Client: A glutamate on a helix of my target, a bacterial RidA family protein, sits where two loops of my nanobody meet.

The target is: MTNLKAPTPVGPYSMFRYLSNKTNWTMAGSIPIDPLSGKLNNDTVEDEVNQVFDNIEAVLAENDKTLKDIGKFTVFLMDLSYTPLVNAEIEKRIKGAYPARSTIQVAGLPMGSRVEIECLG

The starting nanobody is: QVQLVESGGGMVQPGGSLRLSCAASGFTIRRYQLSWVRRAPGKGPEWVSTINVHGSRTNYADSVKGRFTISRDNAKNTLYLQMNSLKPEDTALYYCAAISIAYMTAHWGQGTQVTVSS

In silico complex, binder last:
């Protein structure tokens, strides 16, 4: 018998929602939470980026989508100098035909995250 | 009718190997991140390993790196843990989990016992 819990949302929101046309969709911003422990995977910024993309892929897979179904990324960073890490991970996982994108430096992110990414398609 | 069933546990001497399996029924594992967790006698749960939905990224606890290998076979709807160079401190009940981030829940197996002793 196991007592571990999956990560719990910190507020009143859905991780994935279809829009009213039932075709297009949006996701909550993903932060680098380890889904088993509920703690951030944040030893390095690169760890945060990798975990964020793994979480995005997992939510998409549960809804029969892949990263190729993403139309736009909005990337929130505590420091714009992290941008090359995000670029590298997108190039590794998507391999051309990249989504539209906004990249923004912010004053704070949930739980002390340095990276948060939201998607829509 | 969602179910995860672990198997392959048993008794083994230090330095030995075991391969654990986790068979899923009532759902397809291809949509989920999958993990192994263990609980040693008198201790809380300890994360062991995780594999992403595509099988392209794996992560391990420091205590098992280099000795354990997680893998998945989506066609057989089964998760595996290959455990080599086993030590007495690996003695535990081993559970598999399929994690739904979209619904913030997890499906757990009942566990399979691994005992490493001389």
């Amino acid at each position: 018998m196991t007592n571990l819990k999956a990560p719990t949302p910190v507020g009143p929101y859905s991780m994935f929602r279809y829009l009213s046309n039932k075709t297009n969709w949006t996701m909550a911003g993903s932060i680098p939470i380890d889904p088993l422990s509920g703690k951030l995977n944040n030893d390095t910024v690169e760890d945060e980026v990798n975990q964020v993309f793994d979480n995005i892929e997992a939510v998409l897979a549960e809804n029969d989508k892949t990263l190729k179904d993403i139309g736009k990324f909005t990337v929130f960073l505590m420091d714009l100098s992290y941008t090359p890490l995000v670029n590298a991970e997108i190039e590794k996982r998507i391999k051309g035909a990249y989504p539209a994108r906004s990249t923004i430096q912010v004053a704070g992110l949930p739980m002390g995250s340095r990276v948060e990414i939201e998607c829509l398609g | 009718q969602v179910q995860l069933v672990e198997s392959g546990g048993g008794m083994v001497q230090p330095g030995g190997s075991l391969r654990l399996s986790c068979a899923a029924s009532g759902f397809t594992i291809r949509r989920y991140q999958l993990s192994w967790v263990r609980r040693a006698p008198g201790k809380g749960p300890e994360w062991v390993s995780t594999i992403n939905v595509h099988g392209s990224r794996t992560n391990y606890a420091d205590s098992v790196k280099g000795r354990f290998t997680i893998s998945r076979d989506n066609a057989k709807n089964t998760l595996y843990l290959q455990m080599n160079s086993l030590k007495p401190e690996d003695t535990a009940l081993y559970y598999c989990a399929a994690i739904s981030i979209a619904y913030m829940t997890a499906h757990w197996g009942q566990g399979t016992q691994v005992t490493v002793s001389s």

Consultant: That is target E62, touched by CDR1 and CDR3, while CDR2 lies farther along the helix. The structures are modeled, and every verdict on binding is a prediction from an interface score, not a measurement. Numbering is sequential along each chain, and residues are the nanobody's unless I say target.

Client: How does R31→S with R57→Q fare?

Consultant: The predicted effect is strongly negative. In the start, R31 in CDR1 forms a salt bridge with target D64, and R57 in CDR2 forms one with target D54. The mutant has no reliable pose, plausibly because both charges disappear.

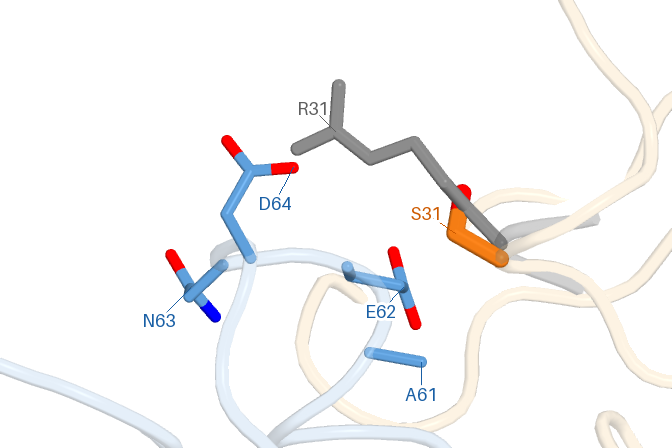
R31→S on the earlier pose near target A61, E62 and D64, with the old side chain gray, the new orange and target residues blue. Throughout, dashed lines are the polar contacts of just the one model drawn; the discussion ignores those that don't recur across predictions.

Client: And Y32→S with Y103→F?

Consultant: That is a far poorer predicted binder, with no settled placement. Y32 in CDR1 rests against target E62, which Y103 in CDR3 only grazes. Either mutation could be responsible.

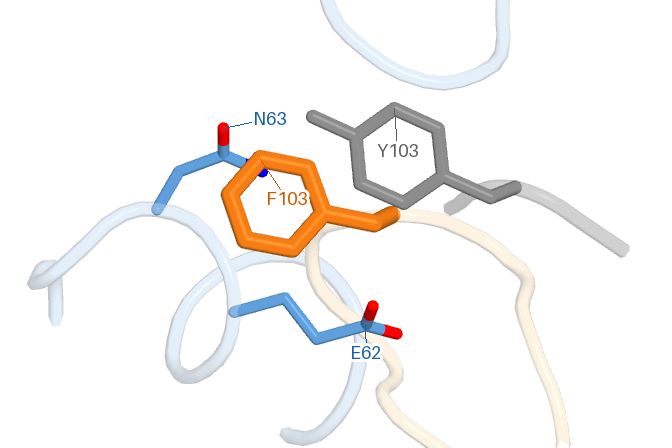
Y103→F on the earlier pose, beside target E62 and N63.

Client: What about S100→R?

Consultant: It is predicted to be severely deleterious. S100 in CDR3 hydrogen-bonds to target E62. Arginine offers a complementary charge, yet no convincing complex emerges, so it may be too long for this spot.

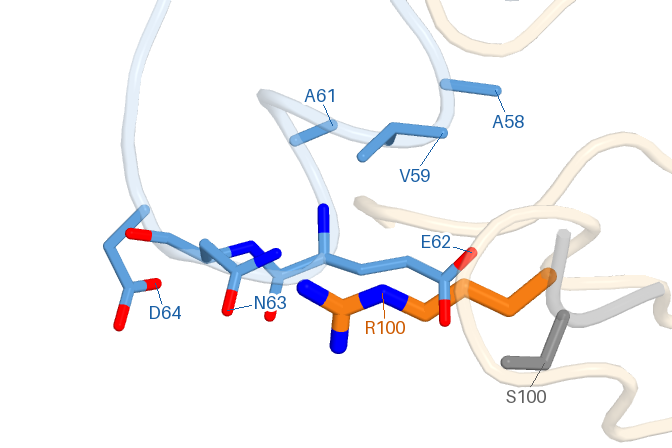
S100→R on the earlier pose, near target A58, V59 and E62.

Client: And Y103→F alone?

Consultant: It is far inferior by the score, and its pose is uncertain. Removing just the hydroxyl is enough, which the tyrosine's faint contact with target E62 does not explain.

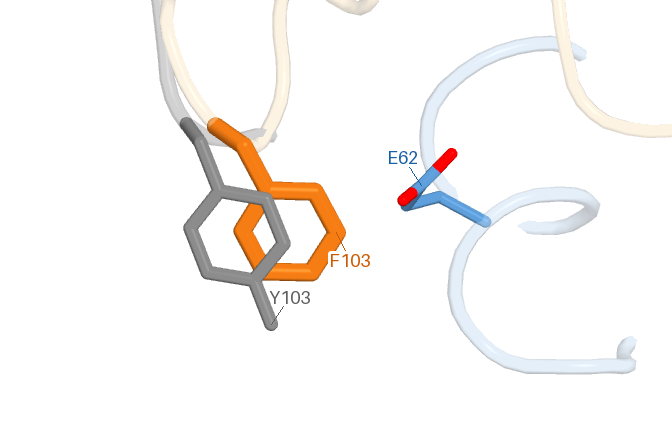
Y103→F beside target E62.

Client: How about V53→I with S100→A?

Consultant: The predicted effect is sharply negative. V53 in CDR2 lies against target E57, A58 and A61, where isoleucine might crowd, and alanine cannot make serine's hydrogen bond to target E62. There is no dependable pose, and the causes remain entangled.

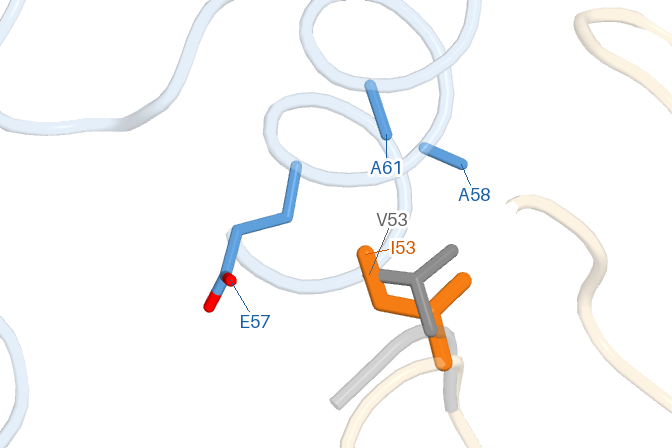
V53→I against target E57, A58 and A61.

Client: What does I101→V do?

Consultant: It gives a far better predicted binder and becomes the current lead. Valine keeps this CDR3 position's packing on target P35, N55 and V59 and its backbone hydrogen bond to target E62, and adds target A58. H54 now reaches target E57 and A102 reaches target V59, though V37 and M104 lose some packing. The shorter branched side chain probably seats better against the helix.

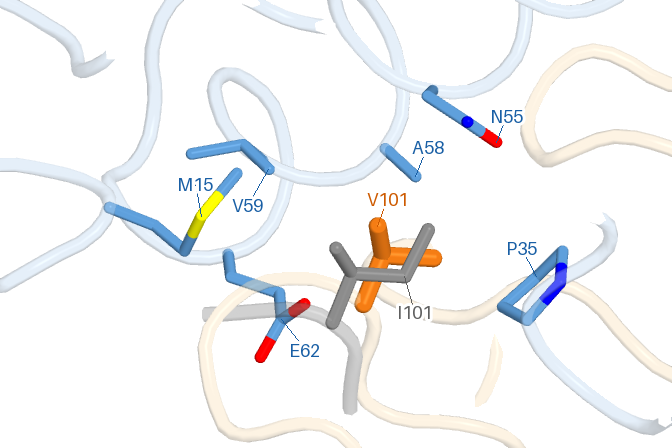
I101→V among target P35, N55, A58, V59 and E62.

Client: On that lead, what about R31→K with A106→P?

Consultant: The pair is predicted to be strongly deleterious. Lysine preserves the packing and the salt bridge to target D64, and neither residue at 106 holds a steady contact. V53 leaves target A61, but the contacts hardly explain so large a drop. Proline may strain CDR3.

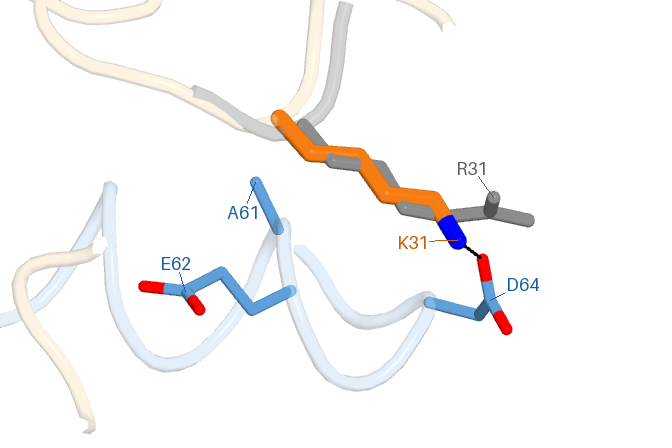
R31→K near target A61, E62 and D64.

Client: And A102→Q with Y103→R?

Consultant: The predicted effect is positive, and both carry forward. Q102 retains alanine's contacts with target V59 and E62, adding packing on target M15 and a hydrogen bond to target N63. R103 merely brushes target P9 and E62. Glutamine's reach may help, but neither mutation is seen alone.

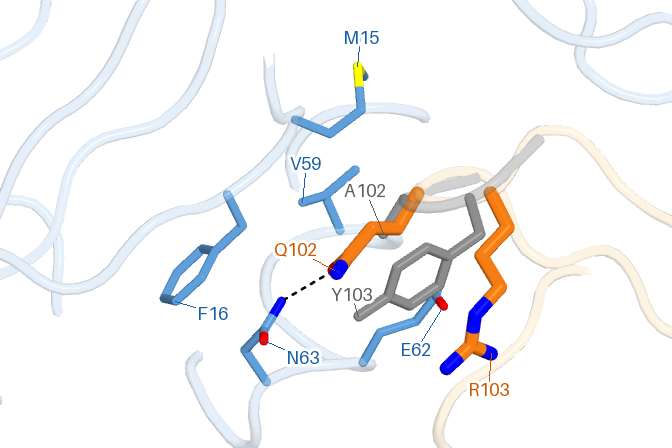
A102→Q and Y103→R near target M15, V59, E62 and N63.

Client: What happens with Q33→K and A106→I?

Consultant: That mutant is far inferior by the score. Both positions go from marginal contact to packing, K33 on target A58 and I106 on target K5, A6 and L36, and R57 gains a salt bridge to target E89. However, N52 loses its hydrogen bond to target D54, and H54 and M104 lose packing, which may outweigh the gains.

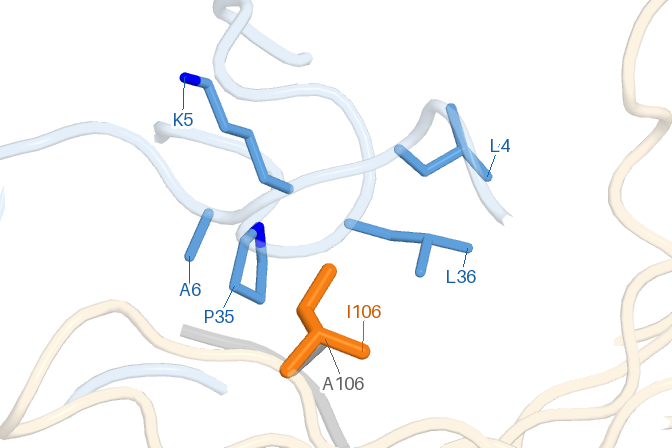
A106→I beside target K5, A6 and L36.

Client: And Q33→I?

Consultant: It is predicted to be beneficial and joins the current lead. Glutamine in this CDR1 position only skims target P35 and Q51, whereas isoleucine settles on target A58. A nonpolar side chain seems to suit that methyl group, although M104 loses touch with target P35.

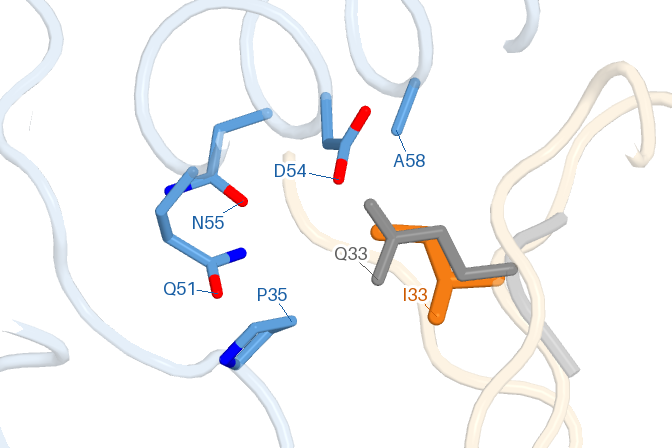
Q33→I near target P35, Q51 and A58.

Client: How does Y32→F compare?

Consultant: It is predicted to be neutral, so the current lead stays. Either ring lies against target E62, suggesting that this hydroxyl is dispensable.

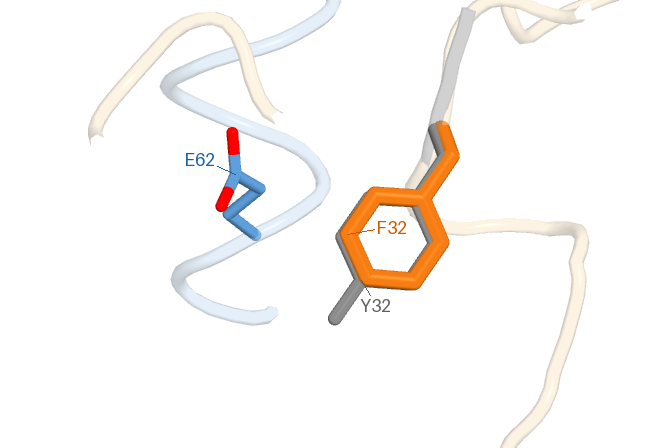
Y32→F against target E62.

Client: What about R57→T?

Consultant: It makes a much poorer predicted binder, lacking a reliable pose. Arginine packs along target N50 and D54 and pairs with the latter's charge. Short, neutral threonine presumably cannot replace that, even though it removes a like charge near target R93.

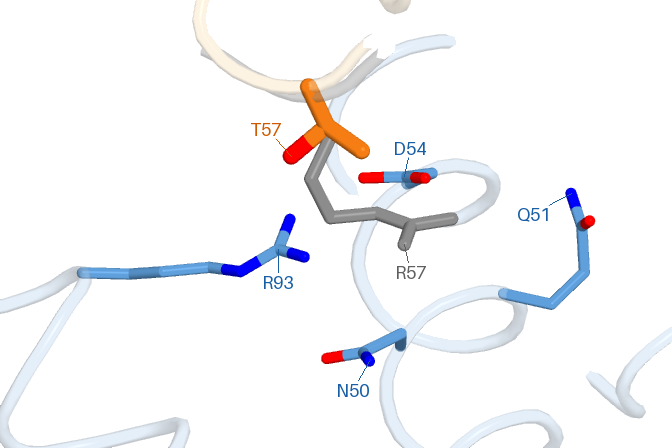
R57→T on the earlier pose, near target N50, D54 and R93.

Client: And A106→M?

Consultant: It is about level by the score and is not kept. Alanine scarcely meets target A6, while methionine spreads over target L4, K5, A6 and L36. Extra contact here apparently earns little.

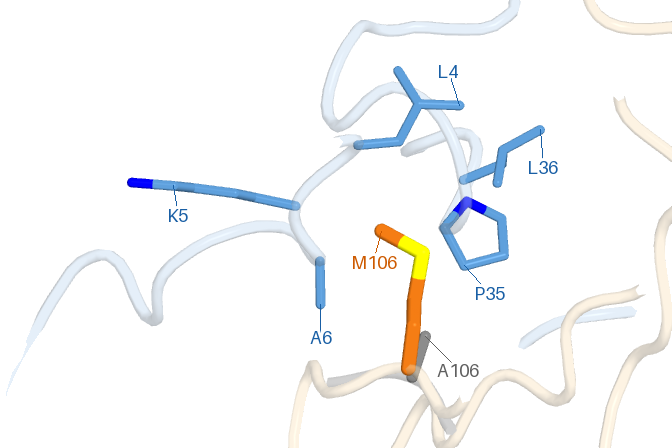
A106→M among target L4, K5, A6 and L36.

Client: What does N52→R do?

Consultant: Its predicted effect is strongly negative. N52 in CDR2 hydrogen-bonds to target D54, but arginine finds no stable partner. The pose shifts, taking V37 and P45 off target L4 and V53 off target E57. A short polar group seems to fit better.

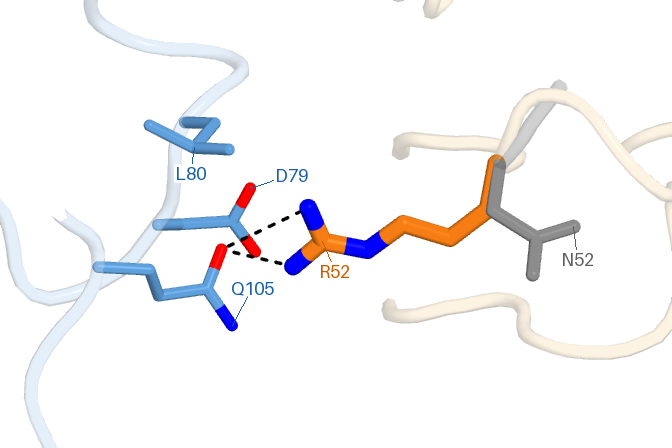
N52→R with the old binder laid onto the new pose, near target D79, L80 and Q105.

Client: How about V101→A?

Consultant: That is inferior by the score. Alanine keeps target P35 and the backbone bond to target E62, but no longer reaches target N55, A58 or V59. It probably leaves the space underfilled.

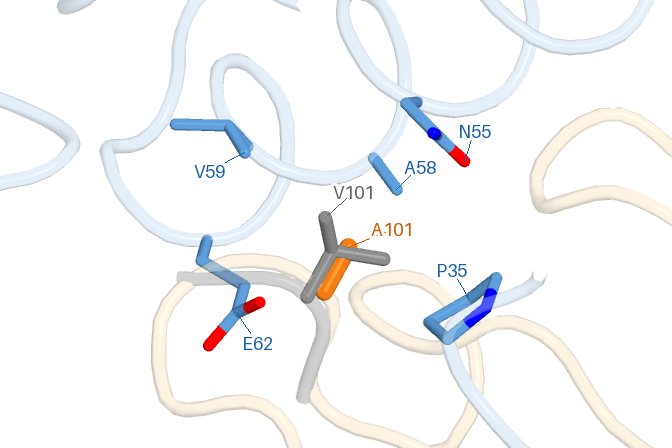
V101→A among target P35, N55, A58 and V59.

Client: And I99→H with V101→Y?

Consultant: Together they are predicted to be highly deleterious, leaving no trustworthy pose. I99 in CDR3 normally covers target P35 and L36. Histidine may be too polar there, or tyrosine too bulky for valine's place.

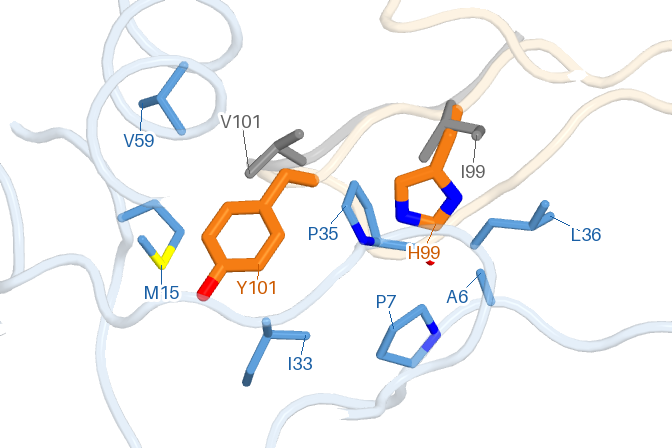
I99→H and V101→Y near target M15, P35, L36 and V59.

Client: What about I99→G?

Consultant: It is a far poorer predicted binder. Glycine gives up target P35 and L36, while W47 also leaves target L36 and Y32 leaves target E62. I33 and M104 pick up target P35, apparently without replacing the lost hydrophobic packing.

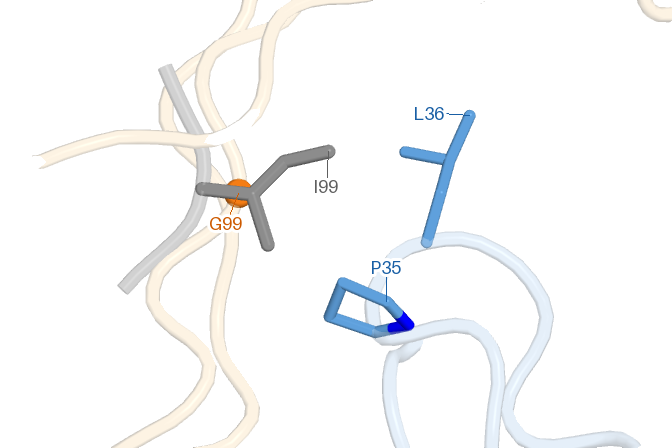
I99→G beside target P35 and L36.

Client: And R57→H with A106→G?

Consultant: The predicted effect is heavily negative, with no clear pose. Histidine is shorter and mostly uncharged, so it is unlikely to keep the salt bridge to target D54. A106 hardly touches the target, though glycine could loosen CDR3.

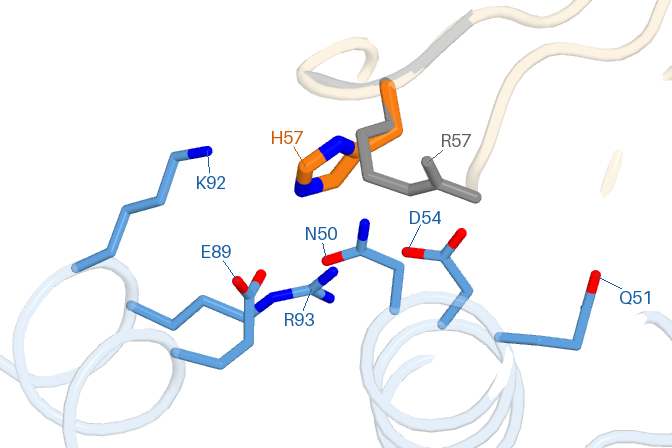
R57→H on the earlier pose, near target N50, D54 and R93.

Client: How does S100→K fare?

Consultant: It is predicted to be deleterious. Serine's hydrogen bond to target E62 gives way to a glancing contact. Despite some new packing elsewhere, R30 loses its salt bridge to target D64, and W47 and M104 lose contacts. Geometry seems to matter more than charge here.

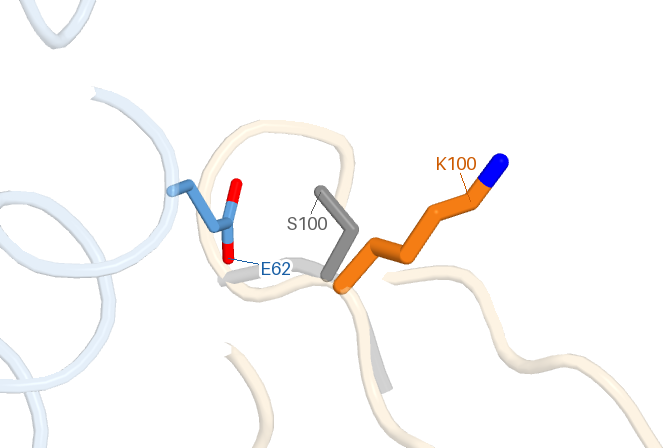
S100→K beside target E62.

Client: Which design ranks highest overall?

Consultant: The one carrying Q33→I, I101→V, A102→Q and Y103→R. It is a far better predicted binder than the start, with a confidently modeled interface.

Its sequence is: QVQLVESGGGMVQPGGSLRLSCAASGFTIRRYILSWVRRAPGKGPEWVSTINVHGSRTNYADSVKGRFTISRDNAKNTLYLQMNSLKPEDTALYYCAAISVQRMTAHWGQGTQVTVSS

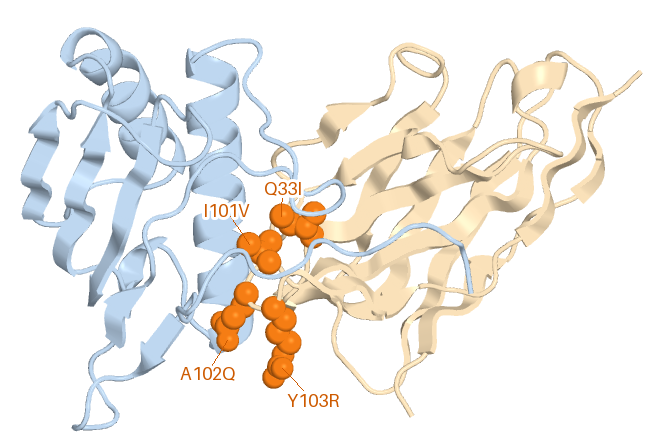
The final complex, with the target pale blue, the binder pale orange and side chains that differ from the start as orange spheres.

Client: So what does this target want from a binder?

Consultant: The predictions favor well-fitted polar partners for its acidic residues: R57 and N52 at target D54, R30 and R31 at target D64, and S100, the CDR3 backbone and an aromatic ring at 32 around target E62. They also favor branched nonpolar side chains, with I33 on target A58, I99 on target P35 and L36, and valine at 101 over either isoleucine or alanine. Q102 and R103 are favored as a pair, while the framework covers target L4 and L36.

They disfavor long cations at 52 or 100, giving up arginine at 57, glycine at 99 and phenylalanine at 103. Added bulk at 106 makes contacts without a predicted gain.